Mutations in a minibinder against a MerR family regulator

The starting design is a 79-residue helical minibinder that lies against a MerR family transcriptional regulator from Bacillales, mainly along the binder's second and third helices. All structures and binding outcomes here are computed, not measured.

Target: MDGLKIDEVAKQSGLTKRTIRYYEQIGILPSPPRSEGGFRLYSQEHVDFLKKITNAKEVLGFTLQELQEFITLSDMLELQRMDYRKVKGTSLQKEKLEKVYHTVNEQLKLIEQKKKNILKLETDLVSLRDRAKEALIRFEKEET

Starting design: DDDDDEADEGDDSPEGKRRRIMRARRRALDLLMVAAKVVLSVRAAYGDGAAKVAQKIATTAALVTPVAYSVQRILDLDQ

Here is the predicted structure of the unmutated complex.
């Protein structure tokens, strides 16, 4: 009772079998183990991952590329932590920490566009404040 | 649930590595689900325009937080 076939996963997740296979191919969905007969055996965790991916796309507006980058970064940092832990205090520790440093630099590039969105919100608020100030000036003239 | 991240700390077997990777993925996706709940709540209370603002803020926080957490855990290994 430990495995679901792709048909059942598609039914439970609301996705097509083609989409599920594509998500596995691009690394968003973890690859399932195979049965003795060679079939993919999915778990409830795979169904839950697919539902979370769908929700992130629909509610947060993530593209598949953005989700792929996000998951790849999560995997990469965990692998780098495992590697660093194994070599901490040895001659290899510098090399492994350099990989972490590079990974953080790549993430900073990814965040720059998001940072511009936040700065735009500040600019919009400043504009609204200035319009409110103009209205207050008009009201003061009308009182006189 | 967050305390379970330490359960496999010393297990370097292929299965131990796989469990840690899957846990890290789950944590990252769960943070996106928290962000999604915030956006949906804002939409219900204040409409679509406010929800788009919340979306930009929440997605930025959700992208930054796992990186900061993971890097801090790596640097904490030197303590």
């Amino acid at each position: 009772m430990d495995g679901l076939k792709i048909d059942e996963v598609a039914k439970q997740s609301g996705l097509t079998k083609r989409t599920i296979r594509y998500y596995e191919q691009i690394g968003i969905l973890p690859s399932p183990p195979r049965s003795e007969g060679g079939f993919r055996l999915y778990s409830q965790e795979h169904v839950d991952f697919l539902k979370k991916i769908t929700n992130a796309k629909e509610v947060l507006g993530f593209t598949l590329q953005e989700l792929q980058e996000f998951i790849t970064l999560s995997d990469m940092l965990e692998l780098q932590r495992m590697d660093y832990r194994k070599v901490k205090g040895t001659s290899l520790q510098k090399e492994k920490l350099e990989k972490v440093y590079h990974t953080v630099n790549e993430q900073l590039k990814l965040i720059e566009q998001k940072k511009k969105n936040i700065l735009k919100l500040e600019t919009d608020l400043v504009s609204l404040r200035d319009r409110a100030k103009e209205a207050l000036i008009r009201f003061e003239k009308e009182e006189t | 649930d967050d305390d379970d991240d330490e359960a496999d700390e010393g297990d370097d077997s292929p299965e131990g590595k796989r469990r840690r990777i899957m846990r890290a993925r789950r944590r990252a996706l769960d943070l996106l689900m928290v962000a999604a709940k915030v956006v949906l709540s804002v939409r219900a209370a204040y409409g679509d325009g406010a929800a788009k603002v919340a979306q930009k803020i929440a997605t930025t926080a959700a992208l930054v937080t796992p990186v900061a957490y993971s890097v801090q855990r790596i640097l904490d290994l030197d303590q």

Binder helix 2 sets Ala28, Leu32 and Ala36 against a hydrophobic patch formed by target Val59, Leu60, Phe62 and Phe70, and makes salt bridges to target Glu45, Lys52 and Asp75. Helix 3 runs from the same patch toward target Arg81 and Tyr84. In helix 1, binder Glu9 pairs with target Arg81 and Arg85. Each mutant is made from, and compared with, the working design, meaning the best binder so far.

1. Leu32→Val/Val39→Ser/Gln55→Trp. In helix 2, Leu32 touches target Leu60, Phe62 and Phe70, and Val39 touches target Val59. Gln55 in helix 3 hydrogen-bonds to the target backbone at Val59 and Leu60. Predicted outcome: a large loss of affinity. The mutant cannot be placed reliably on the target. Trimming two hydrophobic side chains while adding a bulky indole may spoil the fit to the patch.

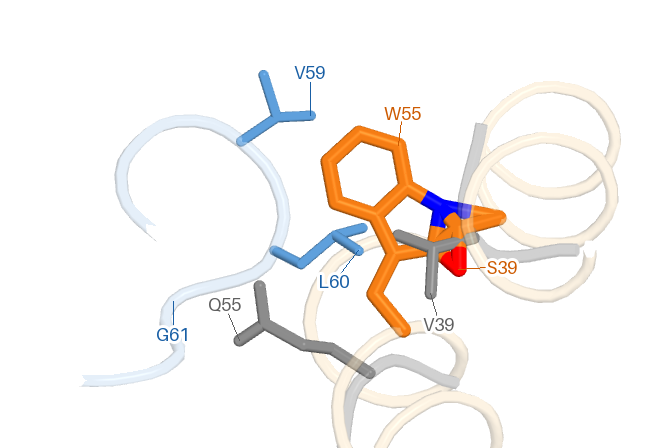
Gln55→Trp and Val39→Ser near target Val59, Leu60 and Gly61, with old side chains gray, new ones orange and target residues blue. These views use one predicted model apiece and draw its polar contacts as dashes; only those that persist from model to model count as bonds in the text.

2. Gln55→Lys. This changes only the glutamine, which rests on target Leu60 as well as bonding to the backbone there. The substitution is predicted to be about neutral for affinity, and is not kept. Lys55 loses the hydrogen bonds but still lies on Leu60, while binder Val71 picks up target Val100 and Val104. Those bonds seem dispensable, or else offset by the new packing.

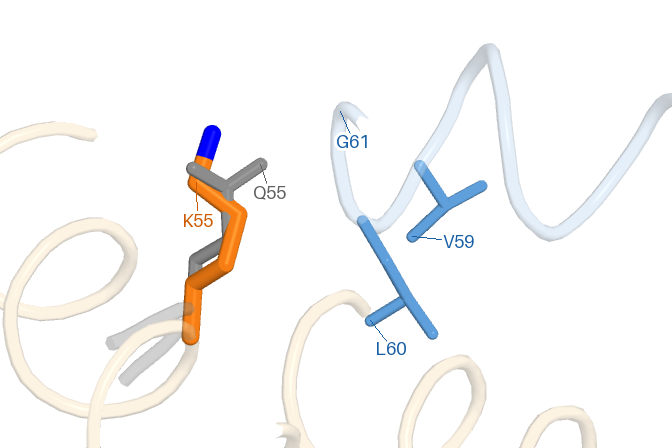
Gln55→Lys beside target Val59, Leu60 and Gly61.

3. Asp30→Arg. Asp30 in helix 2 forms a salt bridge with target Lys52. The variant is expected to bind far less tightly than the working design. No dependable binding mode emerges. The likely cause is the charge reversal, which removes an ion pair and puts a positive group beside the lysine.

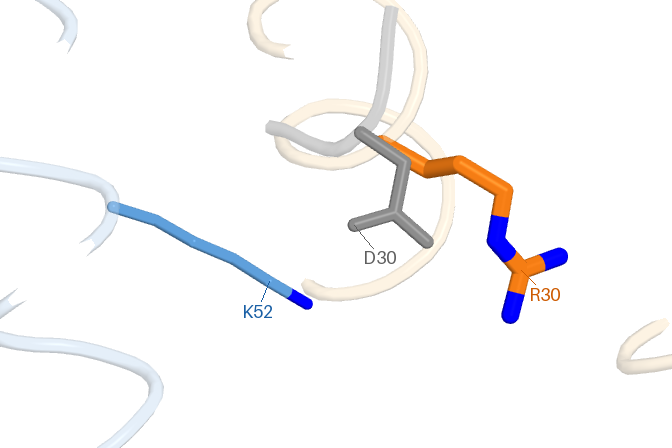
Asp30→Arg beside target Lys52.

4. Ala35→Glu. Ala35 in helix 2 touches target Leu60. The predicted binding outcome, relative to the working design, is a gain, and Glu35 is carried forward. The glutamate still touches Leu60 and finds no salt bridge, so its own contacts do not explain the result. Elsewhere, binder Leu29, Ala62 and Val71 now reach target Ile71, Phe62 and Val100 respectively, which may reflect better seating of the helices.

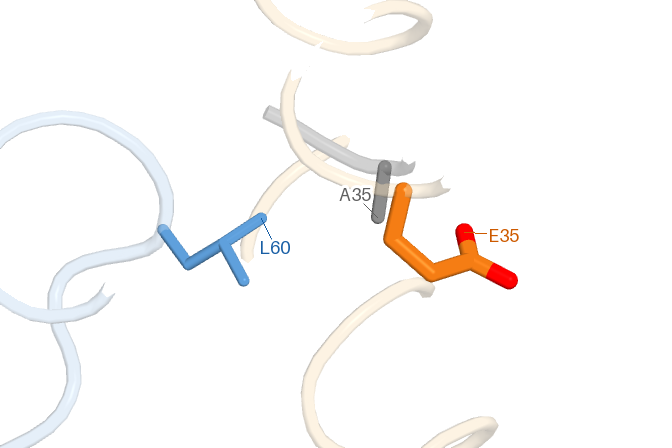
Ala35→Glu next to target Leu60.

5. Leu32→Val/Val39→Ile/Asp78→Ser. Leu32 and Val39 lie on the hydrophobic patch, and Asp78, at the end of helix 3, hydrogen-bonds to target Tyr84. Predicted outcome: a large drop in affinity. Val32 keeps target Phe70 but loses Leu60 and Phe62, Ile39 stays on target Val59, and Ser78 touches Tyr84 without the hydrogen bond. The shorter reach at binder positions 32 and 78 is a plausible cause, though neither change is isolated.

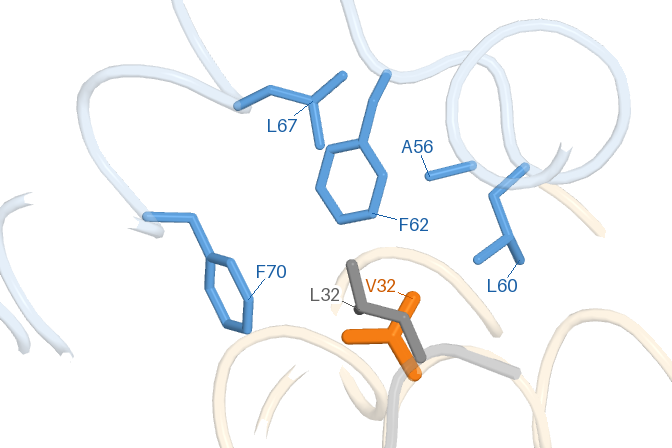
Leu32→Val among target Ala56, Leu60, Phe62, Leu67 and Phe70.

6. Met33→Glu. Met33 in helix 2 lies across target Lys52, Asn55 and Ala56. The substitution reduces predicted affinity. Glu33 gains a salt bridge to Lys52 but gives up the other two residues. Methionine's broad packing appears to be worth more than another ion pair with a lysine that binder Asp30 already engages.

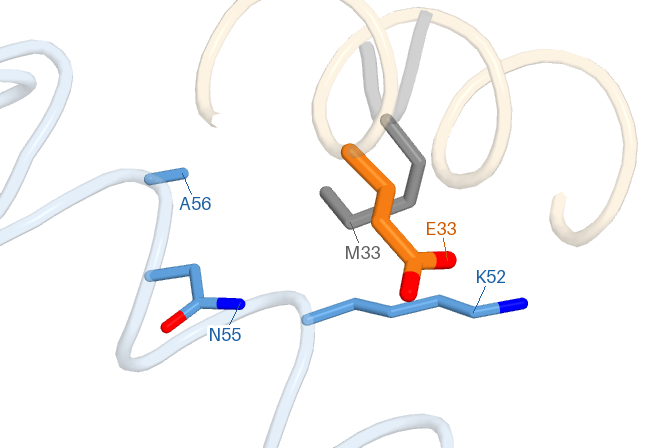
Met33→Glu with target Lys52, Asn55 and Ala56.

7. Arg25→Trp/Val39→Thr/Arg73→Tyr. Arg25 in helix 2 pairs with target Asp75, bonds to the backbone of target Gly27 and rests on target Phe49 and Ile71. Val39 touches target Val59, and Arg73 in helix 3 pairs with target Glu78. By prediction, the variant should bind much less tightly than the working design. Its position on the target is uncertain. Aromatic rings cannot replace either salt bridge, which may account for the loss.

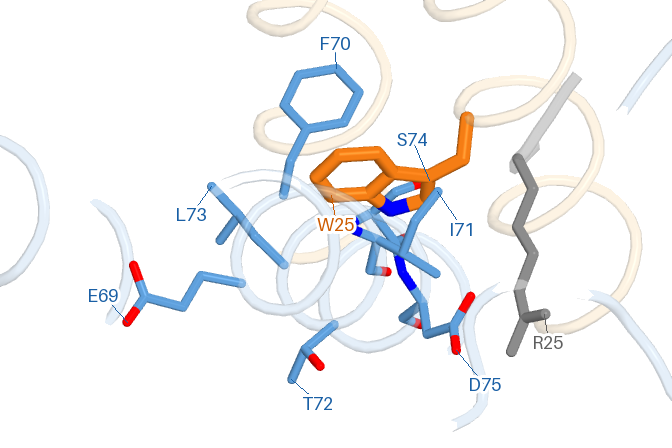
Arg25→Trp, laid onto the earlier design's pose, near target Ile71, Ser74 and Asp75.

8. Leu32→Val/Val67→Tyr/Asp78→Leu. Leu32 sits on the hydrophobic patch, Val67 in helix 3 meets target Leu73, Leu77 and Gln107, and Asp78 bonds to target Tyr84. The computed binding outcome against the working design is a large loss. No convincing complex forms. Tyrosine may be too large for the space at 67, and leucine cannot hydrogen-bond through its side chain, but these effects cannot be separated from that of Val32.

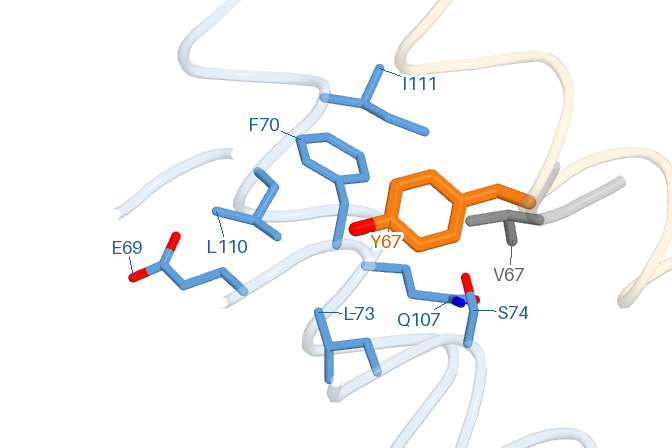
Val67→Tyr among target Phe70, Leu73, Gln107 and Ile111.

9. Ala24→Asn/Ala28→Val/Leu77→Lys. In helix 2, Ala24 meets target Ser74 and Glu78, and Ala28 touches target Phe70. Leu77 in helix 3 lies against target Arg81, Tyr84 and Arg85. Predicted outcome: a large loss of affinity. Asn24 hydrogen-bonds to target Ser74 and Asp75, and Val28 keeps Phe70, but Lys77 has no lasting contact and binder Glu9 loses some of its hold on target Arg85. Repulsion between the new lysine and the target arginines may contribute.

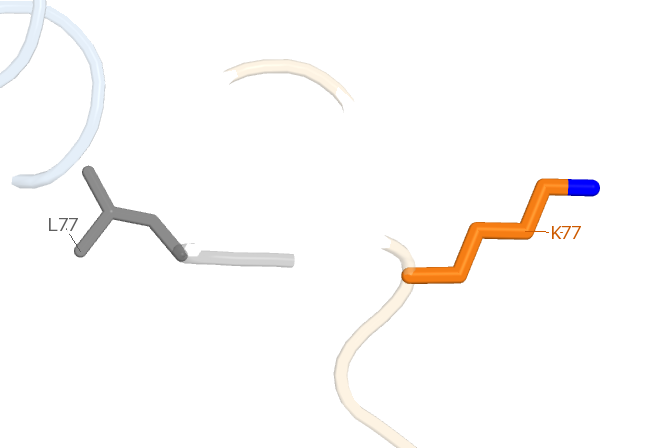
Leu77→Lys, with the old binder laid onto the new pose and no target residue close enough to draw.

10. Ala28→Thr. The alanine's methyl group rests on target Phe70. The substitution lowers modelled affinity. Thr28 leaves the ring and hydrogen-bonds to target Ser74 instead. A branched, polar side chain seems to suit this spot less well than a small nonpolar one, even when its hydroxyl finds a partner.

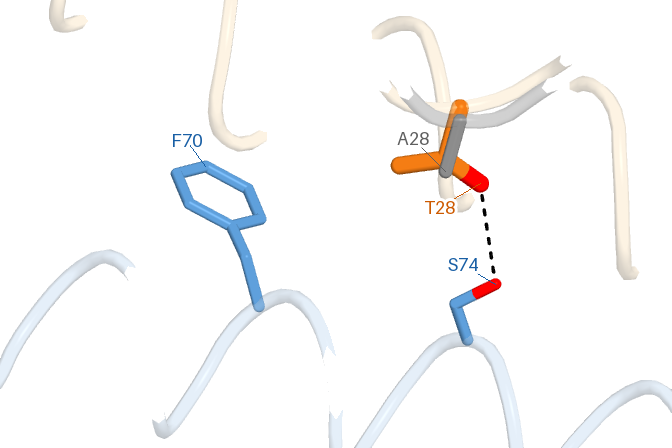
Ala28→Thr with target Phe70 and Ser74.

11. Leu32→Val/Leu63→Glu/Val67→Ile. Leu32 spans the hydrophobic patch. In helix 3, Leu63 touches target Ile111 and Lys114, and Val67 touches target Leu73, Leu77 and Gln107. The variant is expected to bind far more weakly than the working design. The model gives no trustworthy arrangement. A carboxylate near the nonpolar Ile111 could be costly, on top of any packing lost with Val32.

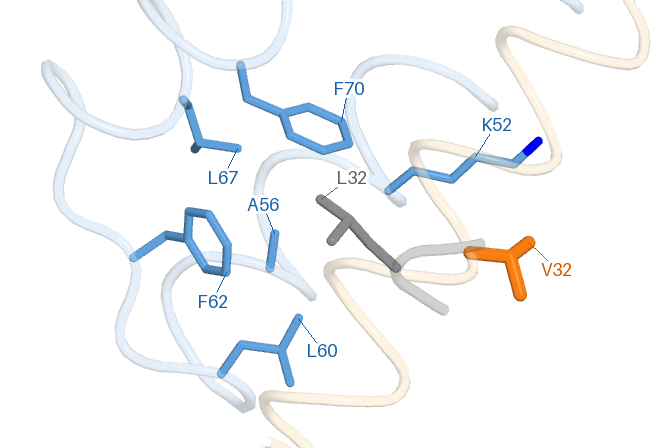
Leu32→Val, laid onto the earlier design's pose, near target Leu60, Phe62 and Phe70.

12. Ala28→Arg/Asp30→Glu/Ser70→Gly. Ala28 faces target Phe70, Asp30 pairs with target Lys52, and binder Ser70 in helix 3 touches target Leu77. Compared with the working design, the predicted binding outcome is a large loss. The new contacts are too uncertain to read. Glu30 preserves the charge, so the likelier causes are crowding by arginine and a helix loosened by glycine.

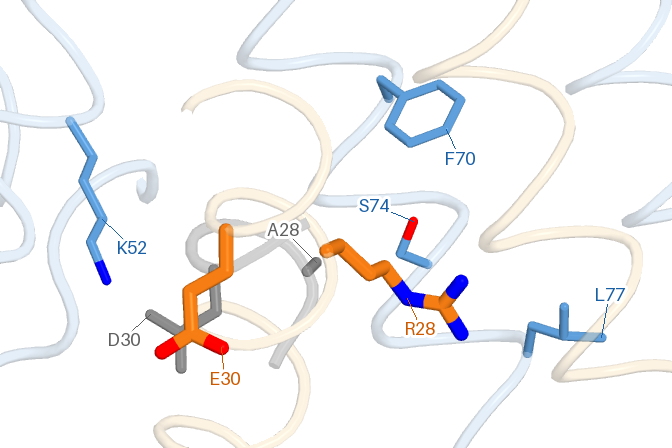
Ala28→Arg and Asp30→Glu with target Lys52, Phe70, Ser74 and Leu77.

13. Arg26→Lys/Leu29→Phe/Arg73→Glu. In helix 2, Arg26 pairs with target Glu45, and Leu29 sits among target Phe49, Lys52 and Ile71. Arg73 pairs with target Glu78. Predicted outcome: a steep fall in affinity. The mutant has no well-defined placement. Glu73 would face a like charge in target Glu78, and phenylalanine may overfill the leucine's site; either could contribute.

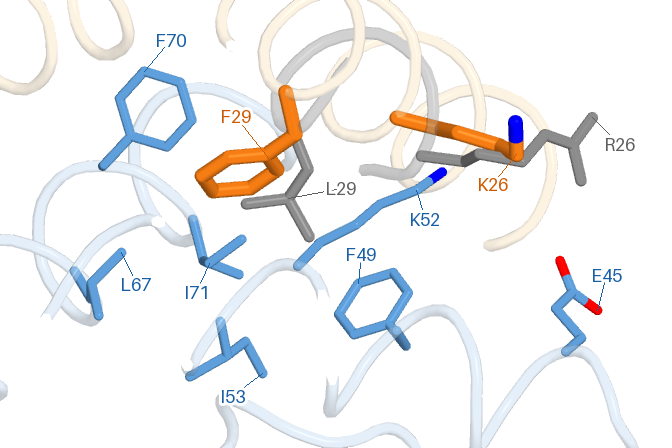
Leu29→Phe and Arg26→Lys, laid onto the earlier design's pose, near target Glu45, Phe49, Lys52 and Ile71.

14. Gln55→Lys/Pro66→Leu/Asp78→Asn. All lie in helix 3, where Gln55 bonds to the backbone of target Val59, Pro66 touches target Phe70, and Asp78 bonds to target Tyr84. The substitutions together enhance predicted affinity, and all three join the working design. Lys55 rests on target Leu60, Leu66 covers target Phe70, Leu73 and Ser74, and Asn78 keeps the bond to Tyr84. Leucine may help by widening the packing and removing a proline from the helix. Lys55 alone is about neutral in mutant 2, but nothing separates Leu66 from Asn78, so the credit stays with the set.

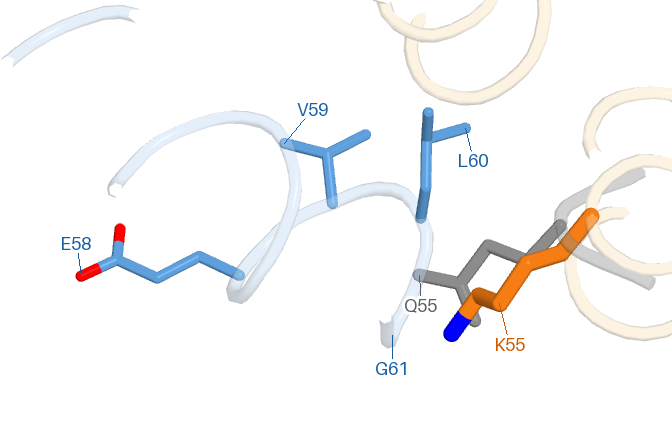
Gln55→Lys near target Glu58, Val59, Leu60 and Gly61.

15. Lys17→Pro/Ala62→Ile/Val67→Asp. Lys17 in helix 2 touches target Met82, close to the like charge of target Lys86. In helix 3, Ala62 now touches target Phe70, and Val67 target Gln107. The variant is predicted to bind much less tightly than the working design. No reliable docking is found. Proline may disturb helix 2, isoleucine may crowd Phe70, and aspartate brings charge into largely nonpolar surroundings.

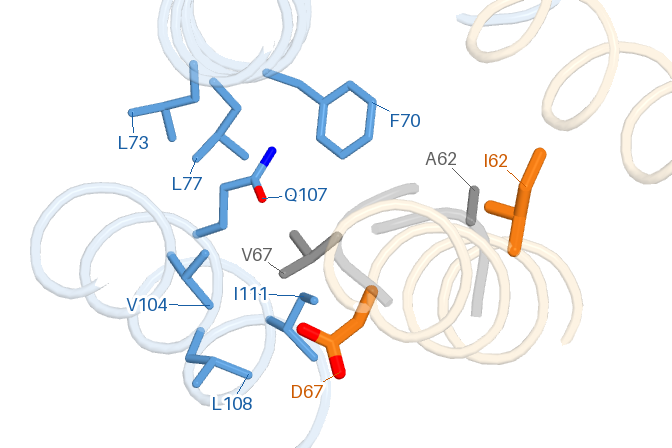
Val67→Asp and Ala62→Ile among target Phe70, Leu73, Leu77, Gln107 and Ile111.

16. Glu9→Trp/Arg25→Phe/Thr59→Met. Glu9 forms salt bridges with target Arg81 and Arg85, Arg25 pairs with target Asp75, and Thr59 in helix 3 touches target Phe62. The modelled binding outcome, set against the working design, is a large loss. How the mutant sits is unresolved. As in mutant 7, aromatic residues replace charged ones, so lost ion pairs are a reasonable explanation.

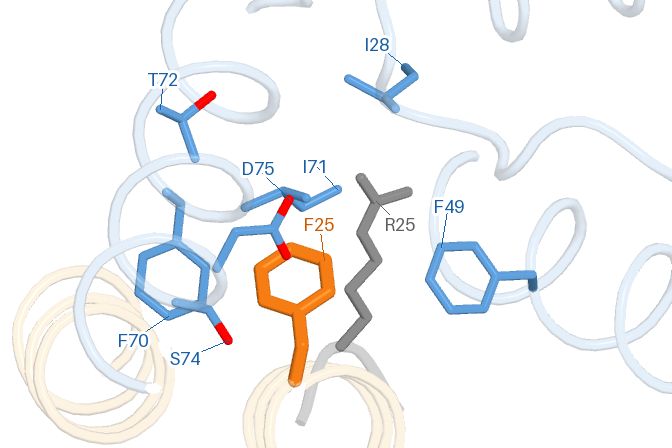
Arg25→Phe, laid onto the earlier design's pose, near target Phe49, Ile71 and Asp75.

17. Arg43→Tyr/Val64→Tyr/Ile74→Leu. Arg43 in helix 2 has no persistent partner on the target. In helix 3, Val64 touches target Ile111, and Ile74 fits among target Gln80, Arg81, Tyr84 and Val100. Predicted outcome: a large loss of affinity. The complex is too poorly defined to show why. Extra bulk at 64 or a changed shape at 74 might unseat helix 3.

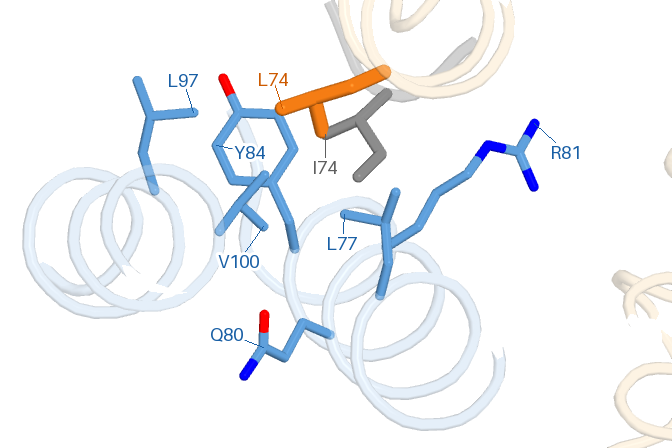
Ile74→Leu among target Gln80, Arg81, Tyr84 and Val100.

The best design overall is mutant 14, which carries Ala35→Glu/Gln55→Lys/Pro66→Leu/Asp78→Asn. Its predicted binding is far better than that of the starting design, and its interface is modelled with confidence.

Final design: DDDDDEADEGDDSPEGKRRRIMRARRRALDLLMVEAKVVLSVRAAYGDGAAKVAKKIATTAALVTLVAYSVQRILDLNQ

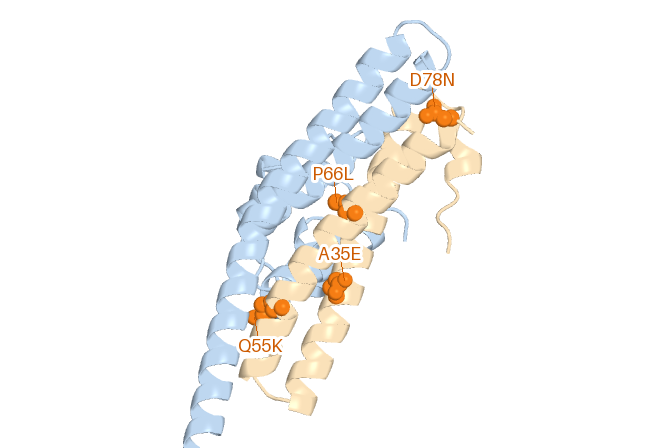
The whole final complex, with the target pale blue, the binder pale orange and side chains that differ from the start as orange spheres.

The predictions favor a binder that covers target Val59, Leu60, Phe62 and Phe70 with nonpolar side chains of matching size. On the binder, that means alanine at 28, leucine at 32 and 66, and methionine alongside at 33. Every mutant with Val32 fares far worse, although that mutation never appears alone. Binder Val64, Val67, Ile74 and Leu77 extend the packing along helix 3. Glutamate is favored at 35 for reasons that remain unclear, while position 55 accepts glutamine or lysine. Leu66 and Asn78 are supported as part of a set, with the asparagine preserving a hydrogen bond to target Tyr84.

Around this packing, the predictions favor complementary charges: binder Asp30 with target Lys52, binder Glu9 with target Arg81 and Arg85, and binder Arg25, Arg26 and Arg73 with target Asp75, Glu45 and Glu78 respectively. Of these, only Asp30 is tested alone. Single mutations argue against reversing that charge, and against trading nonpolar packing at 28 or 33 for a polar bond. With less certainty, the combined mutations argue against aromatic residues in place of salt-bridging ones, much larger side chains at 28, 64 or 67, and new charges at 63, 67 or 77.